Scientist: The target is an acetyltransferase from Enterobacteriaceae: MRVAVINAQPVGFISRIEHYIDMLFVDPEYTRRGVASALLIPLIKSESELTVDASITAKPFFERYGFQTVKQQRVECRGAWFTNFSMRYKPQH

The starting design is an 80-residue minibinder: SLRLVLGFIRELVTILRNFKDTVALSGDLKILKILAKAFKETLEKAQKEIQKESGPEAEAMKEAIQPFSDFYNKFVEKYN

Structure prediction before any mutation:
């Protein structure tokens, strides 16, 4: 797990299991300040492949960083159904 | 254990993403209430497990959970 800190305050974190991005969270008060980018970019630079399951509103962010949708899927959360996207970052070789 | 805390944090991230999607797309109050209740319950479970632990890893989990607590109080609680 890697934590982003601003003025000694934790504002977001990222974790992964092998090549899968397990969690990416940003404090809602710090959105659009580059926190998510700062957490993701080091993984992109150090890895040749990454995968993630992205929500609808998160999908454009991952697309900006070179992730591509592998499939769209419906998943259940607490009795309700949501759309998310299995996405992959791959090298351009 | 700290393993349980990590599991609850994963659930919070999932609920939060689905909550944000619901707000942005449909605004469905029935779904928002379901997610708000689940968020509160999961947050309370995580806080209880953290209180049972000590040391540097437990302190890191307290820091990681604080933004979820802040988000709940500010944006989620009103849907319960």
């Amino acid at each position: 797990m890697r934590v982003a800190v601003i003025n000694a305050q934790p504002v977001g974190f990222i974790s992964r299991i092998e090549h899968y991005i397990d969690m990416l969270f940003v404090d809602p008060e710090y959105t659009r300040r580059g926190v998510a980018s700062a957490l993701l970019i080091p993984l992109i630079k150090s890895e040749s492949e990454l995968t993630v399951d992205a929500s609808i509103t998160a999908k454009p962010f991952f697309e900006r960083y070179g992730f591509q949708t592998v499939k769209q899927q419906r998943v259940e959360c607490r009795g309700a159904w949501f759309t998310n996207f299995s996405m992959r970052y791959k090298p351009q070789h | 254990s700290l393993r349980l805390v990590l599991g609850f944090i994963r659930e919070l991230v999932t609920i939060l993403r689905n909550f944000k999607d619901t707000v942005a797309l449909s605004g469905d109050l029935k779904i928002l209430k379901i997610l708000a209740k689940a968020f509160k319950e999961t947050l309370e479970k995580a806080q209880k497990e953290i209180q049972k632990e000590s040391g540097p890893e437990a302190e890191a989990m307290k820091e990681a959970i604080q933004p979820f607590s802040d988000f709940y109080n500010k944006f989620v609680e009103k849907y319960n």

How does it sit on the target?

Colleague: The structures and binding effects here all come from computation, not measurement. Helix 1 places Ile9, Val13 and Leu16 on a hydrophobic strand surface formed by target Phe13, Met23 and Phe25. Its Arg10 pairs with target Asp22, and its Asp21 hydrogen-bonds to target Ile56 and Thr57. Helix 2 covers target Arg78 and Phe82, while helix 3 runs past target Pro10, Phe25 and Glu29.

Scientist: What does I31T+L35R+P67K do to the binder?

Colleague: Predicted affinity falls sharply. No reliable bound arrangement emerges, so the new contacts are unknown. Binder Ile31 and Leu35 originally cover target Phe82, and Pro67 meets target Phe25. Polar or charged replacements plausibly suit those aromatic surfaces poorly.

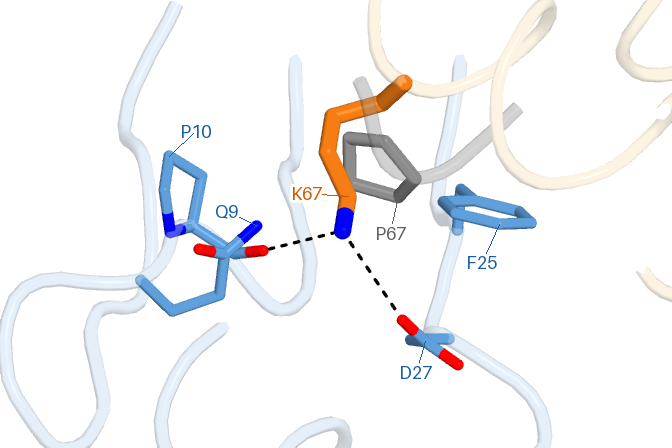
P67K is shown with target Gln9, Pro10, Phe25 and Asp27, with the old side chain gray, the new one orange and target residues blue. These views use one predicted model apiece and draw its polar contacts as dashes; the text goes by what most predictions agree on, which may be fewer bonds.

Scientist: And I15A+L25T+E63L?

Colleague: Predicted affinity is about the same, so the start remains the running best. On helix 3, Leu63 keeps glutamate's contact with target Pro10 and adds target Val3. On helix 1, Ala15 gives up only marginal contacts, but Thr25 loosens against target Ile56. Gains and losses may cancel.

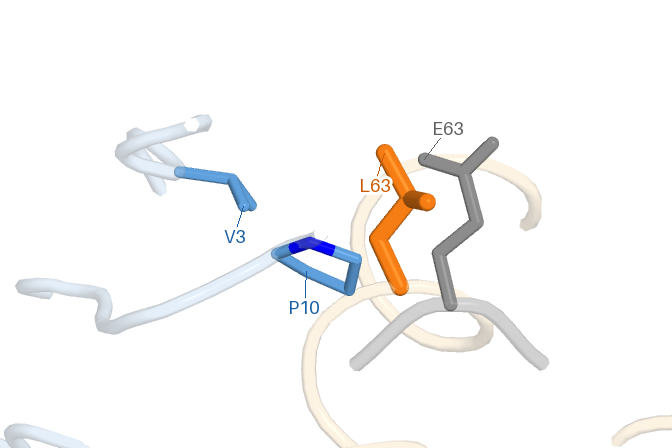
E63L is shown with target Val3 and Pro10.

Scientist: What about I31V+P67L?

Colleague: The modelled interface improves greatly, making this the running best. Binder Val31 retains isoleucine's contacts with target Ala80 and Phe82. Where proline met target Phe25 and Asp27, binder Leu67 spreads across target Pro10, Val11, Gly12 and Phe25. Leucine may fill that surface better and favor a regular helix, though neither edit is tested alone.

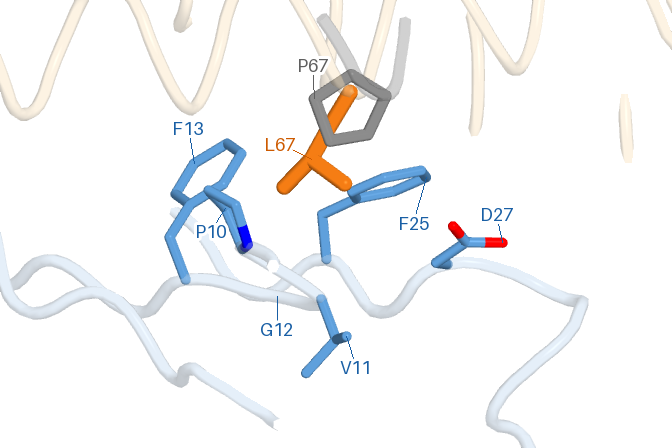
P67L is shown with target Pro10, Val11, Gly12, Phe13, Phe25 and Asp27.

Scientist: Building on that, how does E63L+A64I fare?

Colleague: It is a better predicted binder and becomes the running best. Both edits lie on helix 3. Leu63 meets target Val3 and Pro10, as glutamate does in this background, while Ile64 adds target Val3 to alanine's contacts with target Met1 and Phe13. Together they probably cover this nonpolar patch more fully.

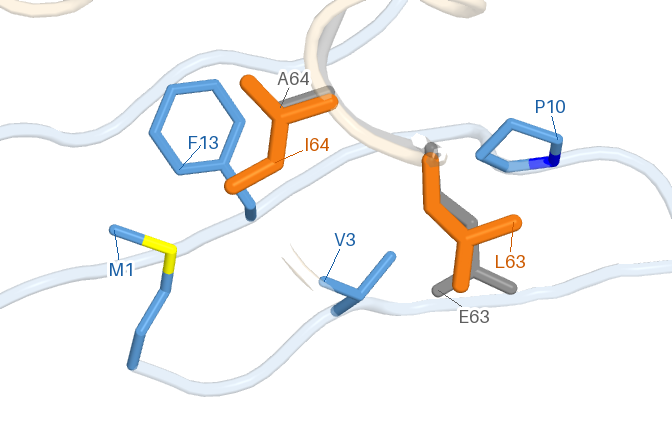
A64I+E63L is shown with target Met1, Val3, Pro10 and Phe13.

Scientist: What happens with E11I+Q66A+L67I?

Colleague: The modelled interface deteriorates badly. Binder Ile11 cannot keep glutamate's salt bridge to target Arg78, and Ala66 loses target Pro10. Binder Ile67 retains most of leucine's contacts but misses target Phe13, perhaps because it branches closer to the backbone. Any of these losses could contribute.

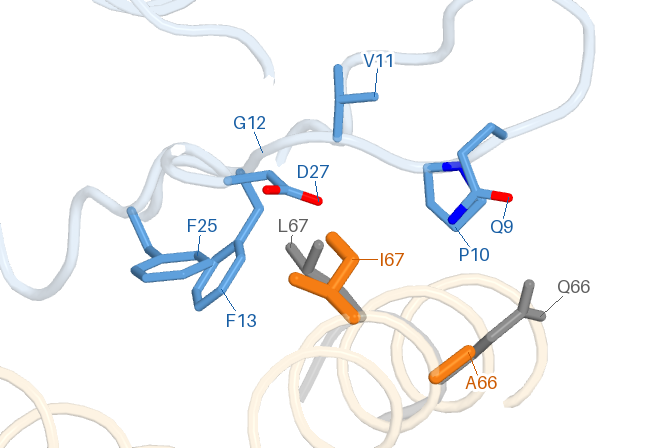
L67I+Q66A is shown with target Pro10, Val11, Gly12, Phe13 and Phe25.

Scientist: And N18Y+Q66F?

Colleague: Predicted affinity holds level, and neither edit is kept. On helix 1, Tyr18 extends asparagine's contact with target Phe82 to target Val75 and Cys77, and hydrogen-bonds to target Asn84. Binder Phe66 meets target Pro10 as glutamine did. A lost salt bridge between binder Lys74 and target Asp27 may offset the additions.

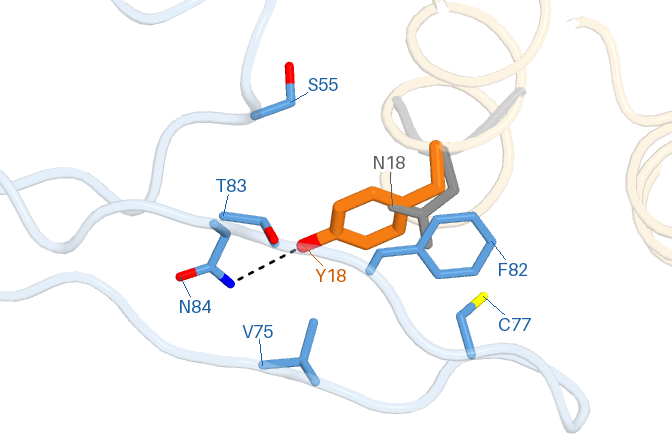
N18Y is shown with target Val75, Cys77, Phe82 and Asn84.

Scientist: How about T14D+N18F?

Colleague: That is computed to be unfavorable. Binder Phe18 reaches target Val75, Cys77 and Phe82 but has no hydroxyl to offer target Asn84. Binder Asp14 loses threonine's glancing contact with target Cys77. An unpartnered charge near the interface may be costly, although the contacts don't settle the cause.

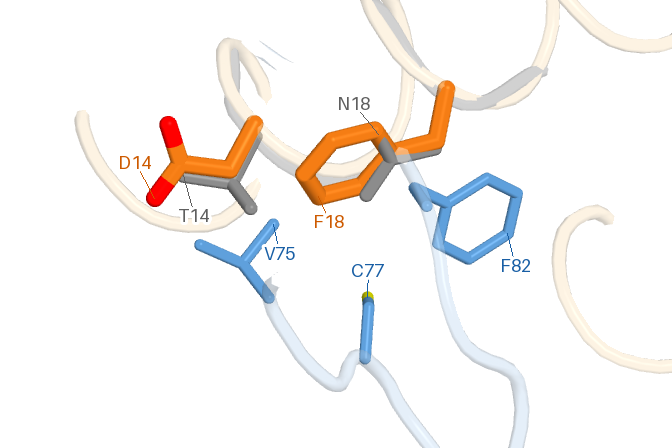
N18F+T14D is shown with target Val75, Cys77 and Phe82.

Scientist: What does I9W+F71V give?

Colleague: Little changes in predicted affinity, so the running best stands. Binder Trp9 trades target Phe13 for Met1 while keeping target Met23. On helix 3, the smaller Val71 still reaches target Phe25 and Pro28. Both positions stay hydrophobic, which may explain the tolerance.

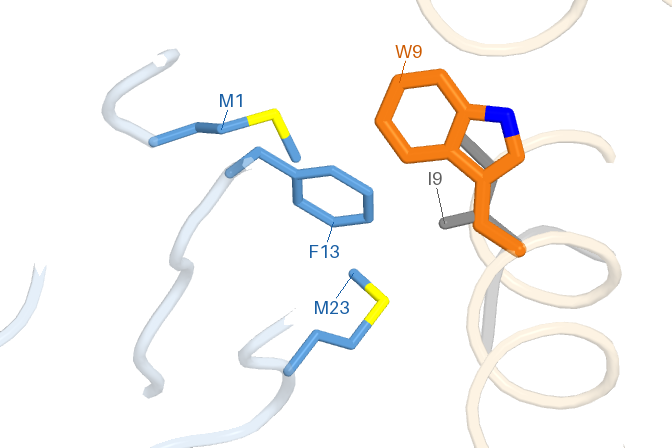
I9W is shown with target Met1, Phe13 and Met23.

Scientist: And N18S+L67S+F68W?

Colleague: This variant is a far poorer predicted binder. Binder Ser18 touches target Cys77 and Phe82, and Trp68 keeps phenylalanine's contacts with target Phe13 and Phe25. The conspicuous loss is at binder position 67, where serine only grazes target Pro10 and Asp27. A small polar group probably leaves leucine's broad patch unfilled, though the other edits may contribute.

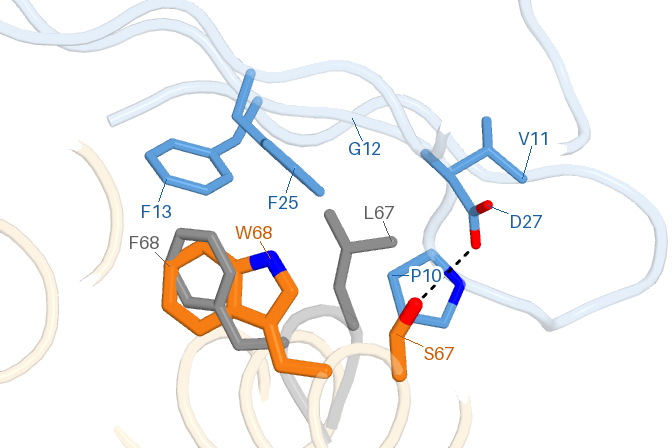
L67S+F68W is shown with target Pro10, Val11, Gly12, Phe13, Phe25 and Asp27.

Scientist: What comes of N18V+T42Y+I64L?

Colleague: Predicted affinity falls steeply. Binder Val18 adds target Cys77, and Tyr42 on helix 2 turns a faint contact with target Arg78 into a hydrogen bond. However, binder Leu64 and Leu63 both lose target Val3, Ile9 loses target Phe13, and Leu35 loses target Phe82. The combination seems to disturb the hydrophobic fit across all three helices.

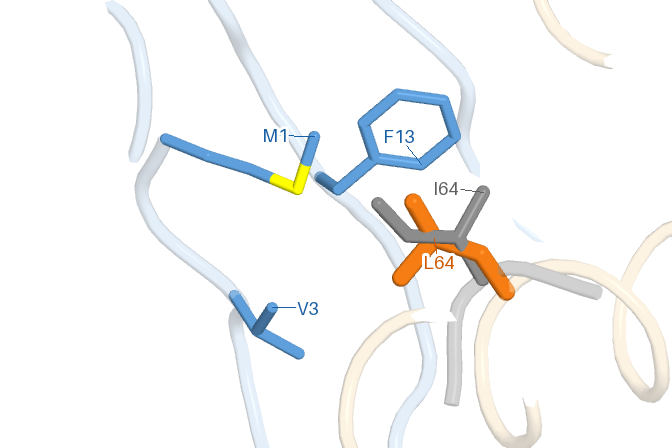
I64L is shown with target Met1, Val3 and Phe13.

Scientist: How does R17N+L25V compare?

Colleague: It is computed to be roughly neutral and isn't carried forward. On helix 1, Arg17 only skims the target in the running best, whereas Asn17 rests against target Ser55. Binder Val25 preserves leucine's contact with target Ile56. Apparently neither longer side chain is essential here.

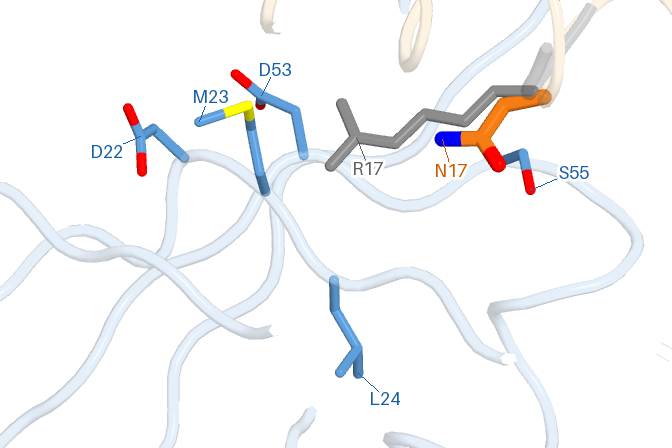
R17N is shown with target Asp22, Met23, Leu24, Asp53 and Ser55.

Scientist: And V13T+R17H+N18Y?

Colleague: Predicted affinity rises, and these helix 1 edits join the running best. Thr13 keeps valine's contact with target Met23. His17 replaces arginine's loose contacts with a hydrogen bond to the backbone of target Leu24. Tyr18 again covers target Val75, Cys77 and Phe82 and bonds to target Asn84. Since N18Y brought no gain alongside Q66F, the benefit may depend on its companions.

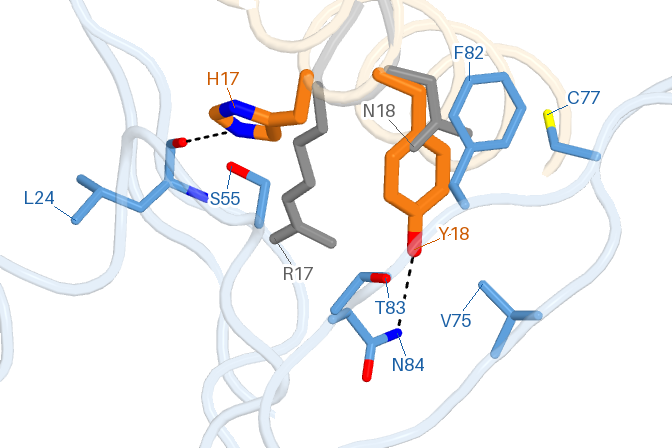
N18Y+R17H is shown with target Leu24, Val75, Cys77, Phe82 and Asn84.

Scientist: What about I9W+D21S+K74Y?

Colleague: The modelled interface deteriorates severely. Binder Asp21 hydrogen-bonds to the backbone of target Ile56 and Thr57 and to that threonine's side chain, and the shorter serine loses all of this. Binder Tyr74 forfeits lysine's salt bridge to target Glu29, while Trp9 again exchanges target Phe13 for Met1. I9W was tolerated alongside F71V, so the polar losses look likelier causes.

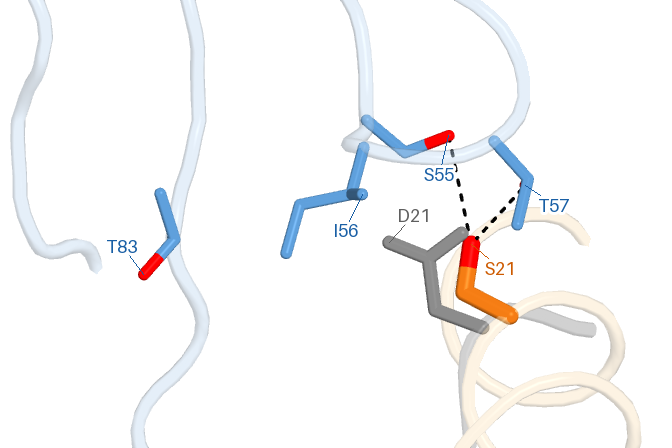
D21S is shown with target Ser55, Ile56, Thr57 and Thr83.

Scientist: How does D21N+L25I fare?

Colleague: It is computed to be strongly unfavorable. Binder Asn21 is about aspartate's size yet loses its hydrogen bonds, and Ile25 shifts from target Ile56 to Thr57. Backbone NH groups near the start of a helix often favor a carboxylate. That would fit both the serine and asparagine variants, though neither isolates position 21.

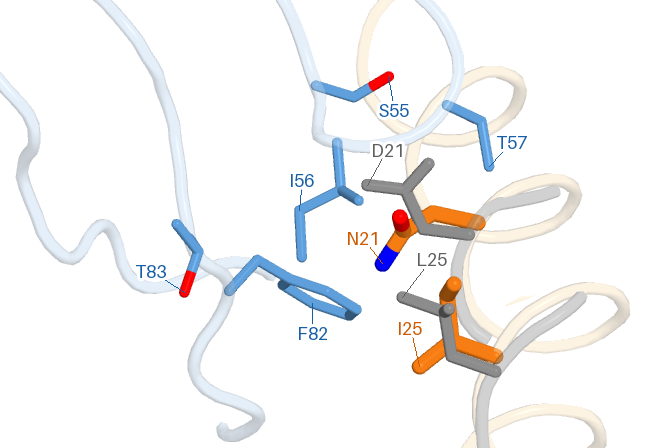
D21N+L25I is shown with target Ser55, Ile56, Thr57, Phe82 and Thr83.

Scientist: And I9F+L35W+L63W?

Colleague: That makes a poorer predicted binder. Binder Trp35 adds target Cys77 and Arg78, and Trp63 leaves target Val3 for Val5, Ala8 and Gln9 while keeping Pro10. Meanwhile binder Phe9 loses target Phe13, Tyr18 loses target Val75, and Val31 loses target Phe82. The bulky rings may gain their contacts at their neighbors' expense.

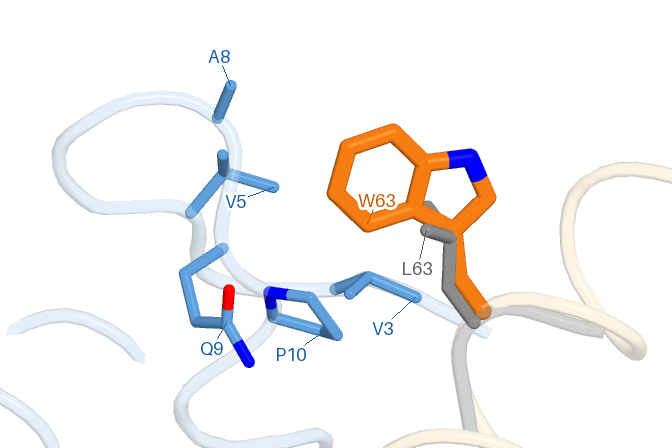
L63W is shown with target Val3, Val5, Ala8, Gln9 and Pro10.

Scientist: What does E11R+V31M do?

Colleague: Predicted affinity is essentially unchanged, and the running best stays. Binder Met31 covers target Ala80 and Phe82 as valine does. Binder Arg11 loses the salt bridge to target Arg78, which suggests that this bridge is dispensable and that its loss alone is unlikely to explain the fall with E11I+Q66A+L67I.

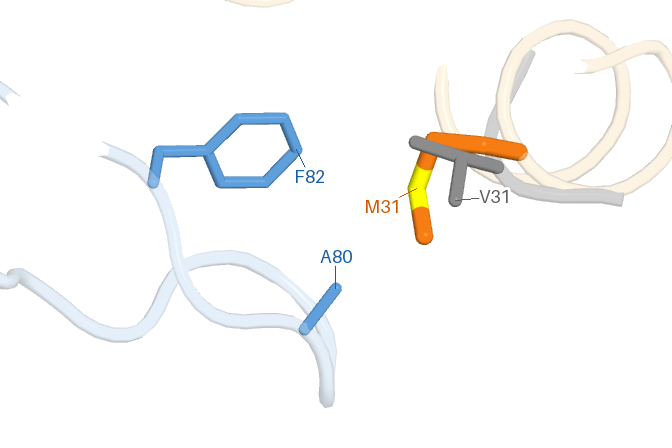
V31M is shown with target Ala80 and Phe82.

Scientist: Which design is best overall?

Colleague: The one carrying V13T+R17H+N18Y+I31V+E63L+A64I+P67L. It is a far better predicted binder than the start, with a confidently modelled interface. Its sequence is: SLRLVLGFIRELTTILHYFKDTVALSGDLKVLKILAKAFKETLEKAQKEIQKESGPEAEAMKLIIQLFSDFYNKFVEKYN

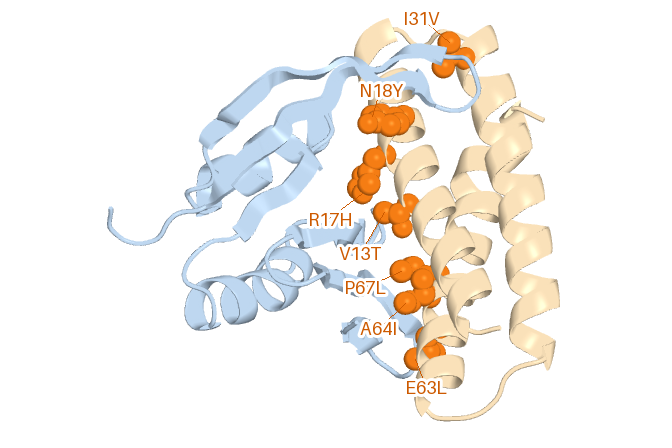
The whole final complex is shown with the target pale blue, the binder pale orange and side chains that differ from the start as orange spheres.

Scientist: So what does this target want from a binder?

Colleague: The edits come in groups, so preferences at single positions are inferences. On helix 3, the predictions favor medium-sized aliphatic side chains: Leu63, Ile64 and Leu67 cover the surface around target Val3, Pro10, Phe13 and Phe25, supported by binder Ile9 and Phe68.

On helix 1, they favor Asp21 for its hydrogen bonds to target Ile56 and Thr57. They also favor Thr13, His17 and Tyr18 together, with histidine bonding to the target backbone and tyrosine offering both a ring for target Phe82 and a hydroxyl for target Asn84. On helix 2, nonpolar residues at 31 and 35 suit target Phe82.

Binder positions 11, 25 and 71 accept some substitutions without a net predicted cost. The predictions argue against combinations that remove the carboxylate at 21, put a polar side chain at 67, or crowd large aromatics into 9, 35 and 63 at once. Even swaps between leucine and isoleucine at 64 or 67 appear in much poorer variants, so side-chain shape probably matters alongside hydrophobicity.